A binder to YafO, the toxin of a type II toxin-antitoxin system from Pseudomonadaceae, has to strip water from a surface where greasy and charged groups sit close together. Covering the first kind usually pays, while burying the second is costly unless it gets a partner. The binder here was a nanobody of 118 residues, numbered sequentially along the chain and not by an antibody scheme. All structures and effects came from computation, and none from experiment.

Target sequence: MPSVKVSDLFKEVSDWYAFYTVFHDYKLFGDLPDFFGRDEPLDLADMRHIHLARTAKIQARWSREKRQFNRTTPIGEPENDYWLIYAYDDVAEEYLLLTITGPDAHNRKEWGSYLRTILAEIVEPWILGRWTYPDID

Starting nanobody: QVQLQESGGGLVQAGGSLRLSCAASAADSLILSMGWYRQAPGKERAAAAAAYIGGRTWAADSVKGRFTISRDNAKNTVYLQMNSLKPEDTAVYYCAAITLADFDNKYWGQGTQVTVSS

Each step altered the parent sequence, meaning the best design up to that point, and was compared with it. The starting nanobody could not be placed on the target with confidence, so it had no dependable contacts.

The first step was L100N, which swapped a hydrophobic CDR3 side chain for a polar amide of similar size. With L100N in place, the target was predicted to be engaged worse than by the parent sequence. The variant had no reliable placement either, so contacts could not explain the difference. Leu100 stayed.

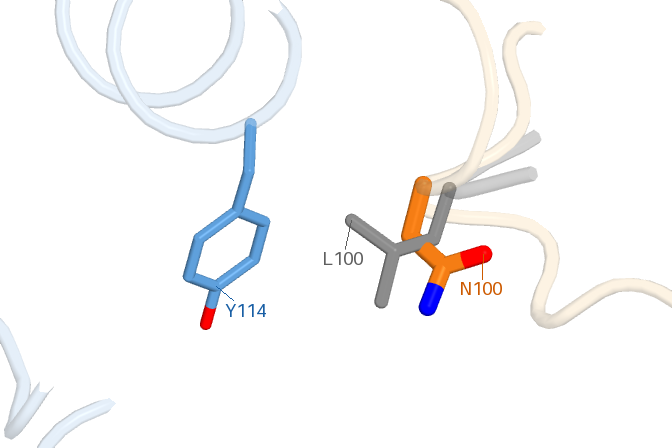
L100N near target Tyr114, with the old binder laid onto the new pose, the old side chain in gray, the new one in orange and target residues in blue. Dashes in these pictures mark polar contacts in a single prediction; a bond that most other predictions lack is treated as absent in the text.

Step two, A27L+L32F+I53S+F103E, enlarged two CDR1 side chains and replaced a hydrophobic residue in each of CDR2 and CDR3 with a polar one. None of the four had a known partner. When these changes were introduced, predicted binding was weakened. The binding mode remained uncertain, and no single change could be blamed. The set was dropped.

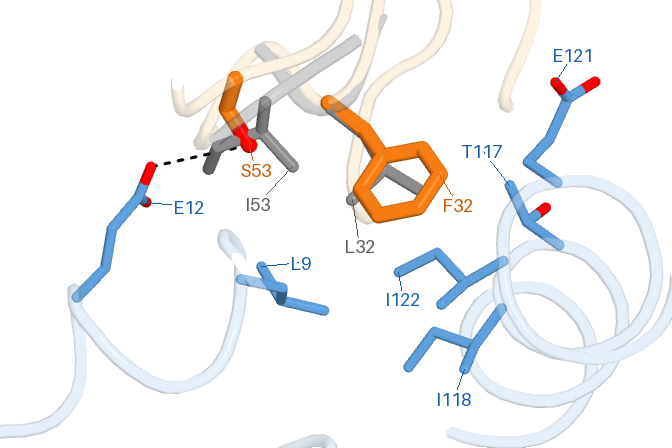
L32F and I53S with target Leu9, Glu12, Thr117, Ile118, Glu121 and Ile122, the old binder laid onto the new pose.

Step three was L30P+L32P+R56E+L100F, again at positions without established contacts. It put two prolines in CDR1, reversed a charge in CDR2 and added a ring to CDR3. With this set, the binder was expected to bind less tightly. Proline restricts the backbone and removes an amide hydrogen, which might have disturbed CDR1, but without a credible complex that was only a guess. The parent sequence was kept.

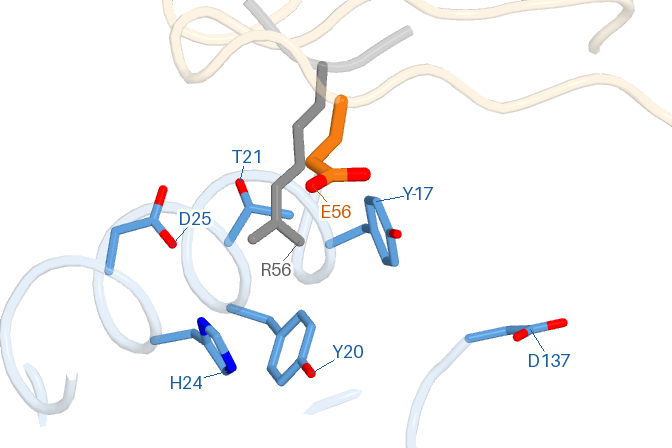
R56E with target Tyr17, Tyr20, Thr21, His24, Asp25 and Asp137.

Step four, S33G, removed a small hydroxyl side chain from the end of CDR1, its partners still unknown. Against the target, the S33G variant was predicted to perform worse than the parent sequence. Glycine offers no side-chain hydrogen bond and loosens the backbone, though the model was too uncertain to show whether either mattered. Ser33 remained.

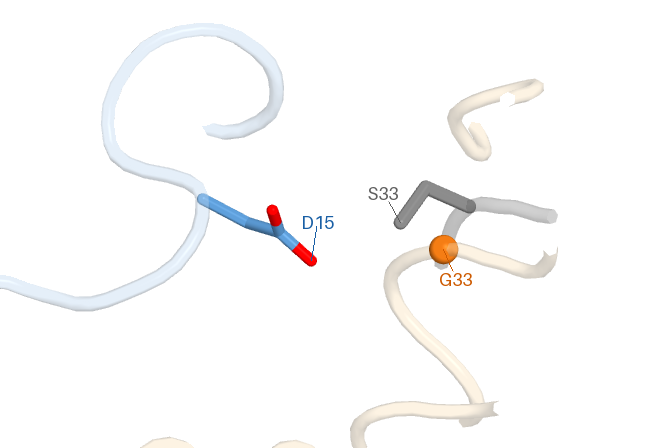
S33G beside target Asp15.

Step five, L100E, put a negative charge in place of the CDR3 leucine, which still had no defined contacts. Computationally, the binder carrying L100E bound unfavorably compared with the parent sequence, and again no convincing complex formed. Both a neutral and a charged polar replacement had now fallen short, hinting that the position needed hydrophobic character. Leucine was retained.

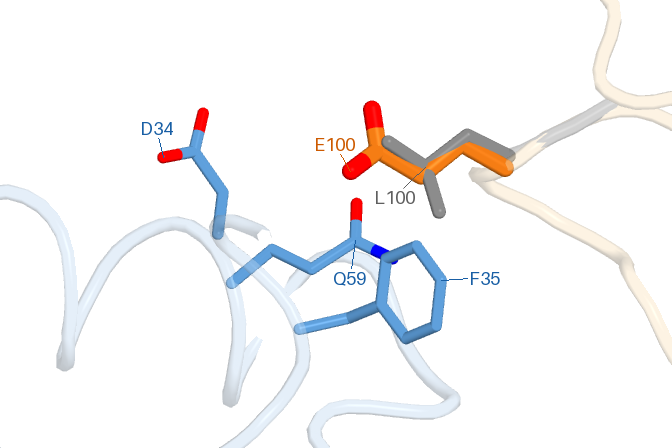
L100E with target Asp34, Phe35 and Gln59, the old binder laid onto the new pose.

Step six was A27I+S29A+Y52F+G54S, still on the unplaced starting nanobody. In CDR1 it added bulk and removed a hydroxyl, and in CDR2 it removed one hydroxyl and added another. With these changes in place, the target was predicted to be engaged far better than by the parent sequence, and a well-defined complex appeared.

Binder Phe52 lay against Tyr17 and Ala18 on a target helix, and Ser54 both packed against target Thr21 and hydrogen-bonded to it. In CDR1, Ala29 only grazed target Ala56, and Ile27 had no consistent contact. That pattern pointed toward CDR2, but this step alone could not divide the credit. All four changes were carried forward as the new parent sequence.

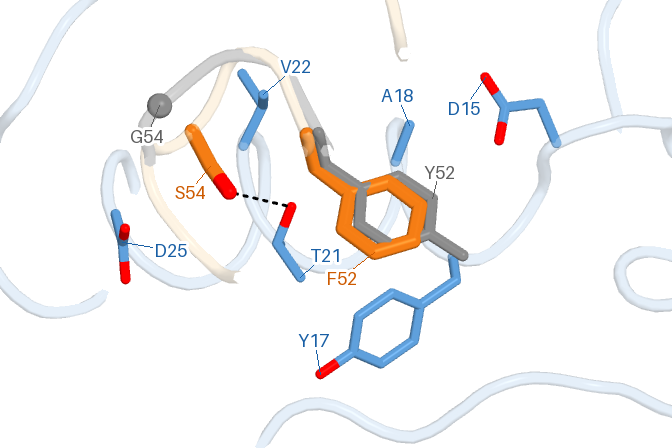
Y52F and G54S with target Asp15, Tyr17, Ala18, Thr21, Val22 and Asp25.

Step seven was S33T+L100E+F103Y+D104T. Binder Ser33 had been hydrogen-bonded to target Asp15, and Leu100 had rested on target Phe19, Phe35 and Arg54. Phe103 had covered target Val13, Phe19 and Ile100, while Asp104 just brushed target Ser14. When the set was introduced, predicted binding was greatly weakened, and the defined complex was lost. A carboxylate pushed against two phenylalanines was a plausible cause, consistent with the earlier L100E result, but the other three changes could also have contributed. None was kept.

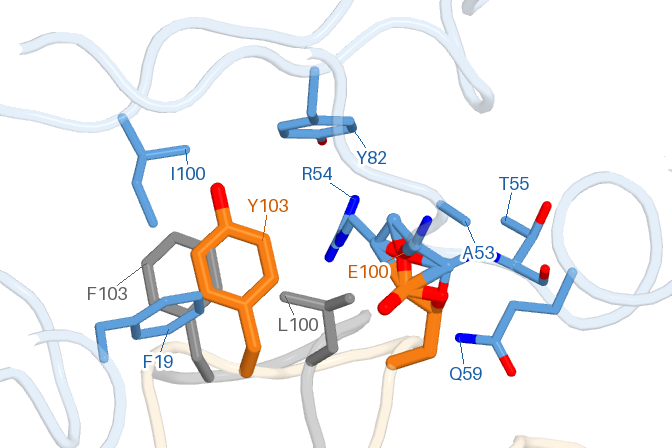
F103Y and L100E with target Phe19, Ala53, Arg54, Thr55, Gln59, Tyr82 and Ile100.

Step eight, F52Y, restored the hydroxyl on the CDR2 ring that lay against target Tyr17 and Ala18. With F52Y, the binder was expected to bind about as tightly as before. Tyrosine packed on the same two residues, suggesting that the ring did the work and the hydroxyl was simply tolerated. Y52F was therefore unlikely to explain the gain in step six. The parent sequence kept Phe52.

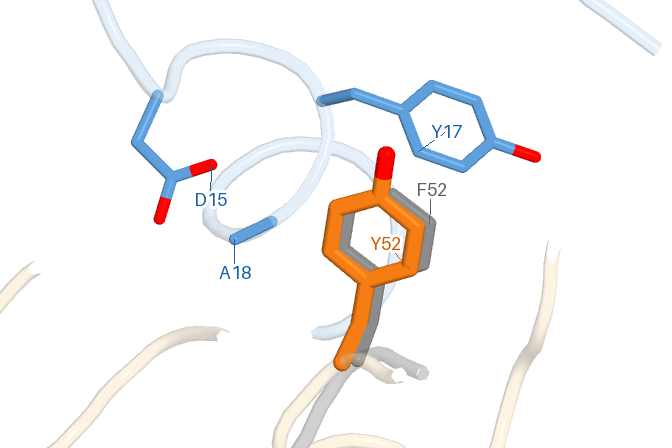
F52Y with target Asp15, Tyr17 and Ala18.

Step nine, S54K, put a long, positively charged side chain in place of the CDR2 serine bonded to target Thr21. Against the target, the S54K variant was predicted to perform far worse than the parent sequence, and it could no longer be placed reliably. Target Asp25 was nearby, but a possible charge partner was evidently not enough. Lysine probably could not reproduce a short hydrogen bond so close to the helix. Ser54 stayed.

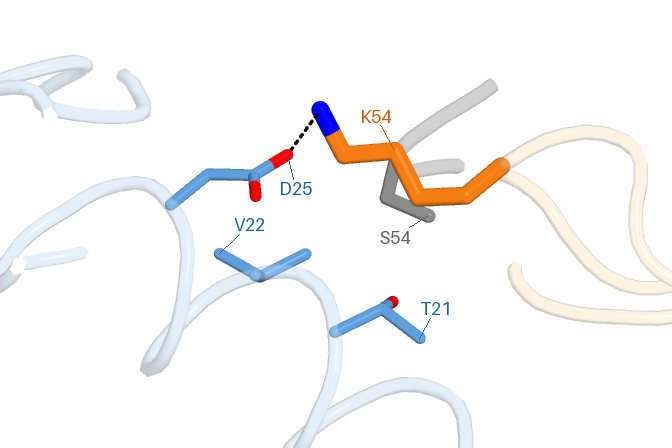
S54K with target Thr21, Val22 and Asp25.

Step ten, A29S, returned the original serine to CDR1, where alanine had made only glancing contact with target Ala56. Computationally, the binder carrying A29S bound favorably compared with the parent sequence. The hydroxyl hydrogen-bonded to the backbone of target Arg54. Next door, binder Asp28 traded a hydrogen bond to the backbone of target Lys57 for a backbone-to-backbone bond with Ala56, while binder Ile53 lost its packing on target Phe35. A small polar group seemed to suit this edge better than a methyl, so step six had probably gained despite S29A. This variant became the parent sequence.

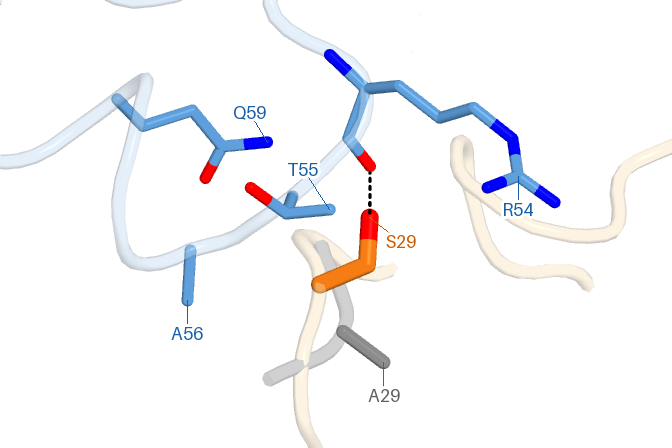
A29S with target Arg54, Thr55, Ala56 and Gln59.

Step eleven, S54G, restored the starting glycine in CDR2, removing the side chain that touched and hydrogen-bonded to target Thr21. With S54G in place, the target was predicted to be engaged far worse than by the parent sequence, and no dependable complex remained. This isolated Ser54 as an important part of the gain in step six. Since both lysine and glycine had fared badly, smallness alone was not the answer, and the likely requirement was a compact side chain with a well-placed hydroxyl. Serine was retained.

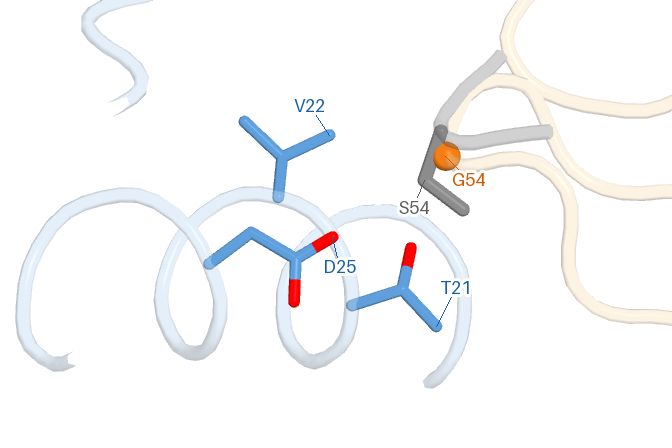
S54G with target Thr21, Val22 and Asp25.

Step twelve was R56K in CDR2. The arginine had packed along target Tyr17 and Thr21, hydrogen-bonded to His24 and formed a salt bridge with Asp25. When R56K was introduced, predicted binding was greatly weakened, and the placement became uncertain. Lysine kept the charge, so charge alone was apparently insufficient. Arginine's flat guanidinium group reaches farther and donates hydrogen bonds in several directions, which probably let it serve His24 and Asp25 at once. Arg56 remained.

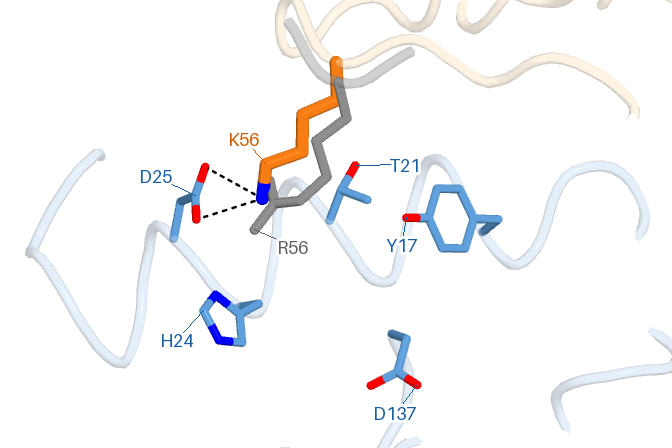
R56K with target Tyr17, Thr21, His24, Asp25 and Asp137.

Step thirteen, F103L, made a CDR3 side chain smaller while keeping it hydrophobic. In the current parent sequence, the ring had contacted target Val13, Phe19, Tyr82 and Ile100. With F103L, the binder was expected to bind more tightly. Leucine packed on target Phe19 and Arg54, and its backbone hydrogen-bonded to target Ser14.

The effects spread beyond that residue. The backbone of binder Leu100 gained a hydrogen bond to target Arg54, while Ser29 and the backbone of Leu30 both bonded to target Gln59. In exchange, Ser29 lost its bond to the Arg54 backbone, Asp28 lost its backbone bond to Ala56, and binder Arg56 came off target Tyr17. The smaller side chain may have let the loops settle into better hydrogen-bonding positions. F103L was carried forward.

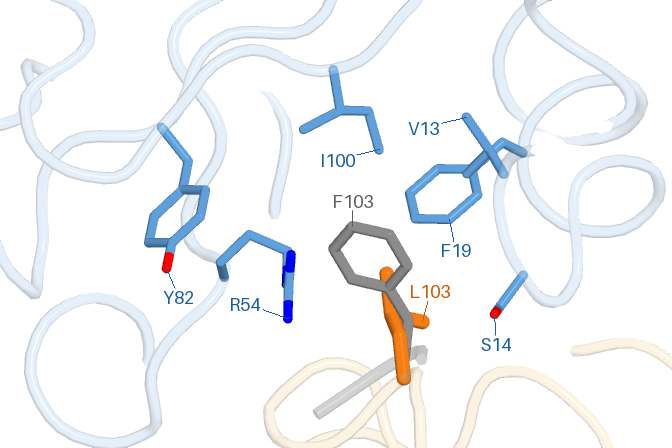
F103L with target Val13, Ser14, Phe19, Arg54, Tyr82 and Ile100.

Step fourteen, S33P, replaced the CDR1 serine that hydrogen-bonded to target Asp15. Against the target, the S33P variant was predicted to perform far worse than the parent sequence, with no trustworthy binding mode. Proline cannot donate a hydrogen bond and may also have strained the backbone. Glycine had been unfavorable here too, so the missing hydroxyl was a reasonable common explanation. Threonine, which keeps one, had only been tried alongside other changes. Ser33 stayed.

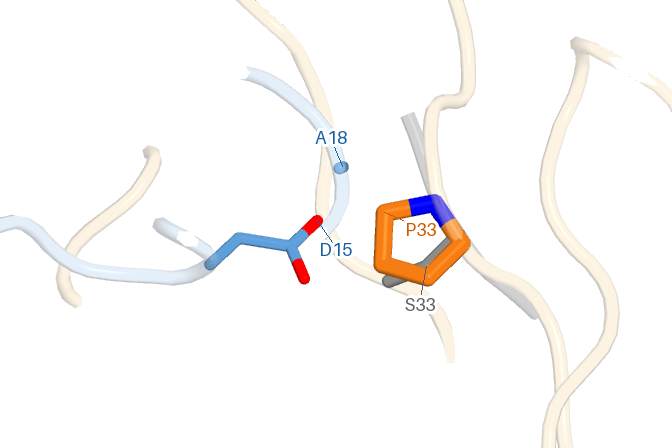
S33P with target Asp15 and Ala18, the variant laid onto the earlier design's pose.

Step fifteen, F52L, made the same ring-to-leucine swap in CDR2, where phenylalanine rested on target Tyr17 and Ala18. Computationally, the binder carrying F52L bound very unfavorably compared with the parent sequence, and the complex lost its definition. Tyrosine had been accepted here, so this patch seemed to need a broad, flat ring that branched leucine could not imitate. The swap that helped at position 103 did not transfer, and Phe52 was kept.

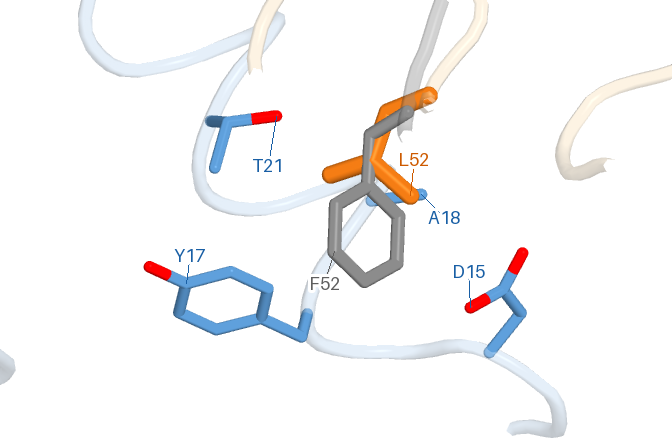
F52L with target Asp15, Tyr17, Ala18 and Thr21.

Step sixteen was S54K+L100W+A101E+L103P. Binder Ser54 had been bonded to target Thr21, and Leu100 had packed on target Phe19, Phe35 and Arg54. The backbones of Leu100 and Ala101 had both hydrogen-bonded to Arg54, while Leu103 had touched Phe19 and Arg54 and bonded through its backbone to Ser14. With this set in place, the target was predicted to be engaged far worse than by the parent sequence, and no reliable complex formed. S54K had already been very damaging alone, so little could be concluded about the three CDR3 changes. All four were discarded.

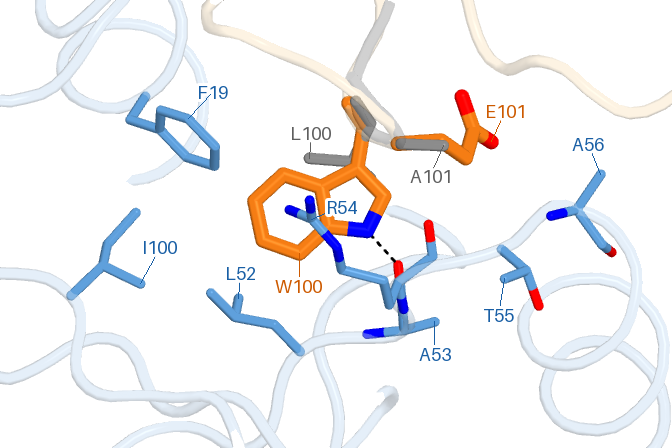
L100W and A101E with target Phe19, Leu52, Ala53, Arg54, Thr55, Ala56 and Ile100.

Step seventeen, D28Y, put a large aromatic in place of a CDR1 aspartate that only skimmed target Ala56 and Gln59. When D28Y was introduced, predicted binding was weakened. The complex held, and tyrosine made the same faint contacts, so its added surface found nothing substantial to cover. The contacts did not explain the loss itself. Asp28 remained.

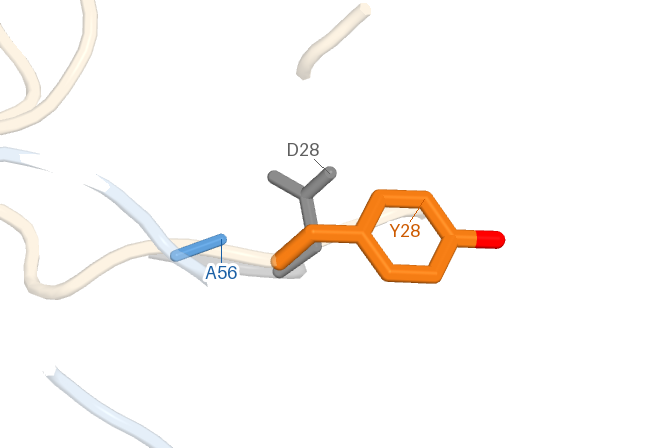
D28Y beside target Ala56.

The best design overall was the one from step thirteen, which differed from the start by A27I+Y52F+G54S+F103L, position 29 having returned to serine. It was predicted to bind far better than the starting nanobody, with a confidently modelled interface. A27I was never tested alone, so its contribution remained unknown.

Best design: QVQLQESGGGLVQAGGSLRLSCAASAIDSLILSMGWYRQAPGKERAAAAAAFISGRTWAADSVKGRFTISRDNAKNTVYLQMNSLKPEDTAVYYCAAITLADLDNKYWGQGTQVTVSS

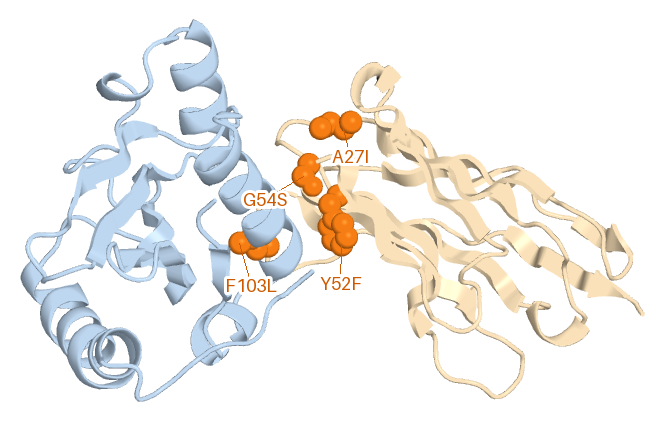
The whole final complex, with the target in pale blue, the binder in pale orange and the side chains that differ from the start as orange spheres.

Along the target helix, the predictions favored three specific CDR2 side chains: phenylalanine or tyrosine at 52 over Tyr17 and Ala18, serine at 54 against Thr21, and arginine at 56 reaching His24 and Asp25. Around target Phe19 and Phe35, they favored moderate hydrophobic bulk. Binder Leu100 and Leu103 supplied it, joined by Leu30 and Leu32, which were never tested singly, while Ile98 lay against target Asp15. The polar anchors were Ser33 to target Asp15, Ser29 to target Gln59, and backbone hydrogen bonds from binder positions 30, 100, 101 and 103 to target Gln59, Arg54 and Ser14.

The predictions argued against glycine or lysine at binder position 54, lysine at 56, leucine at 52, glycine or proline at 33, and tyrosine at 28. Asparagine and glutamate at 100 were also disfavored, though tested singly only before a clear complex existed. Overall, the models favored side chains of the right shape and reach for each patch, and keeping only the charge or the hydrophobicity was often not enough.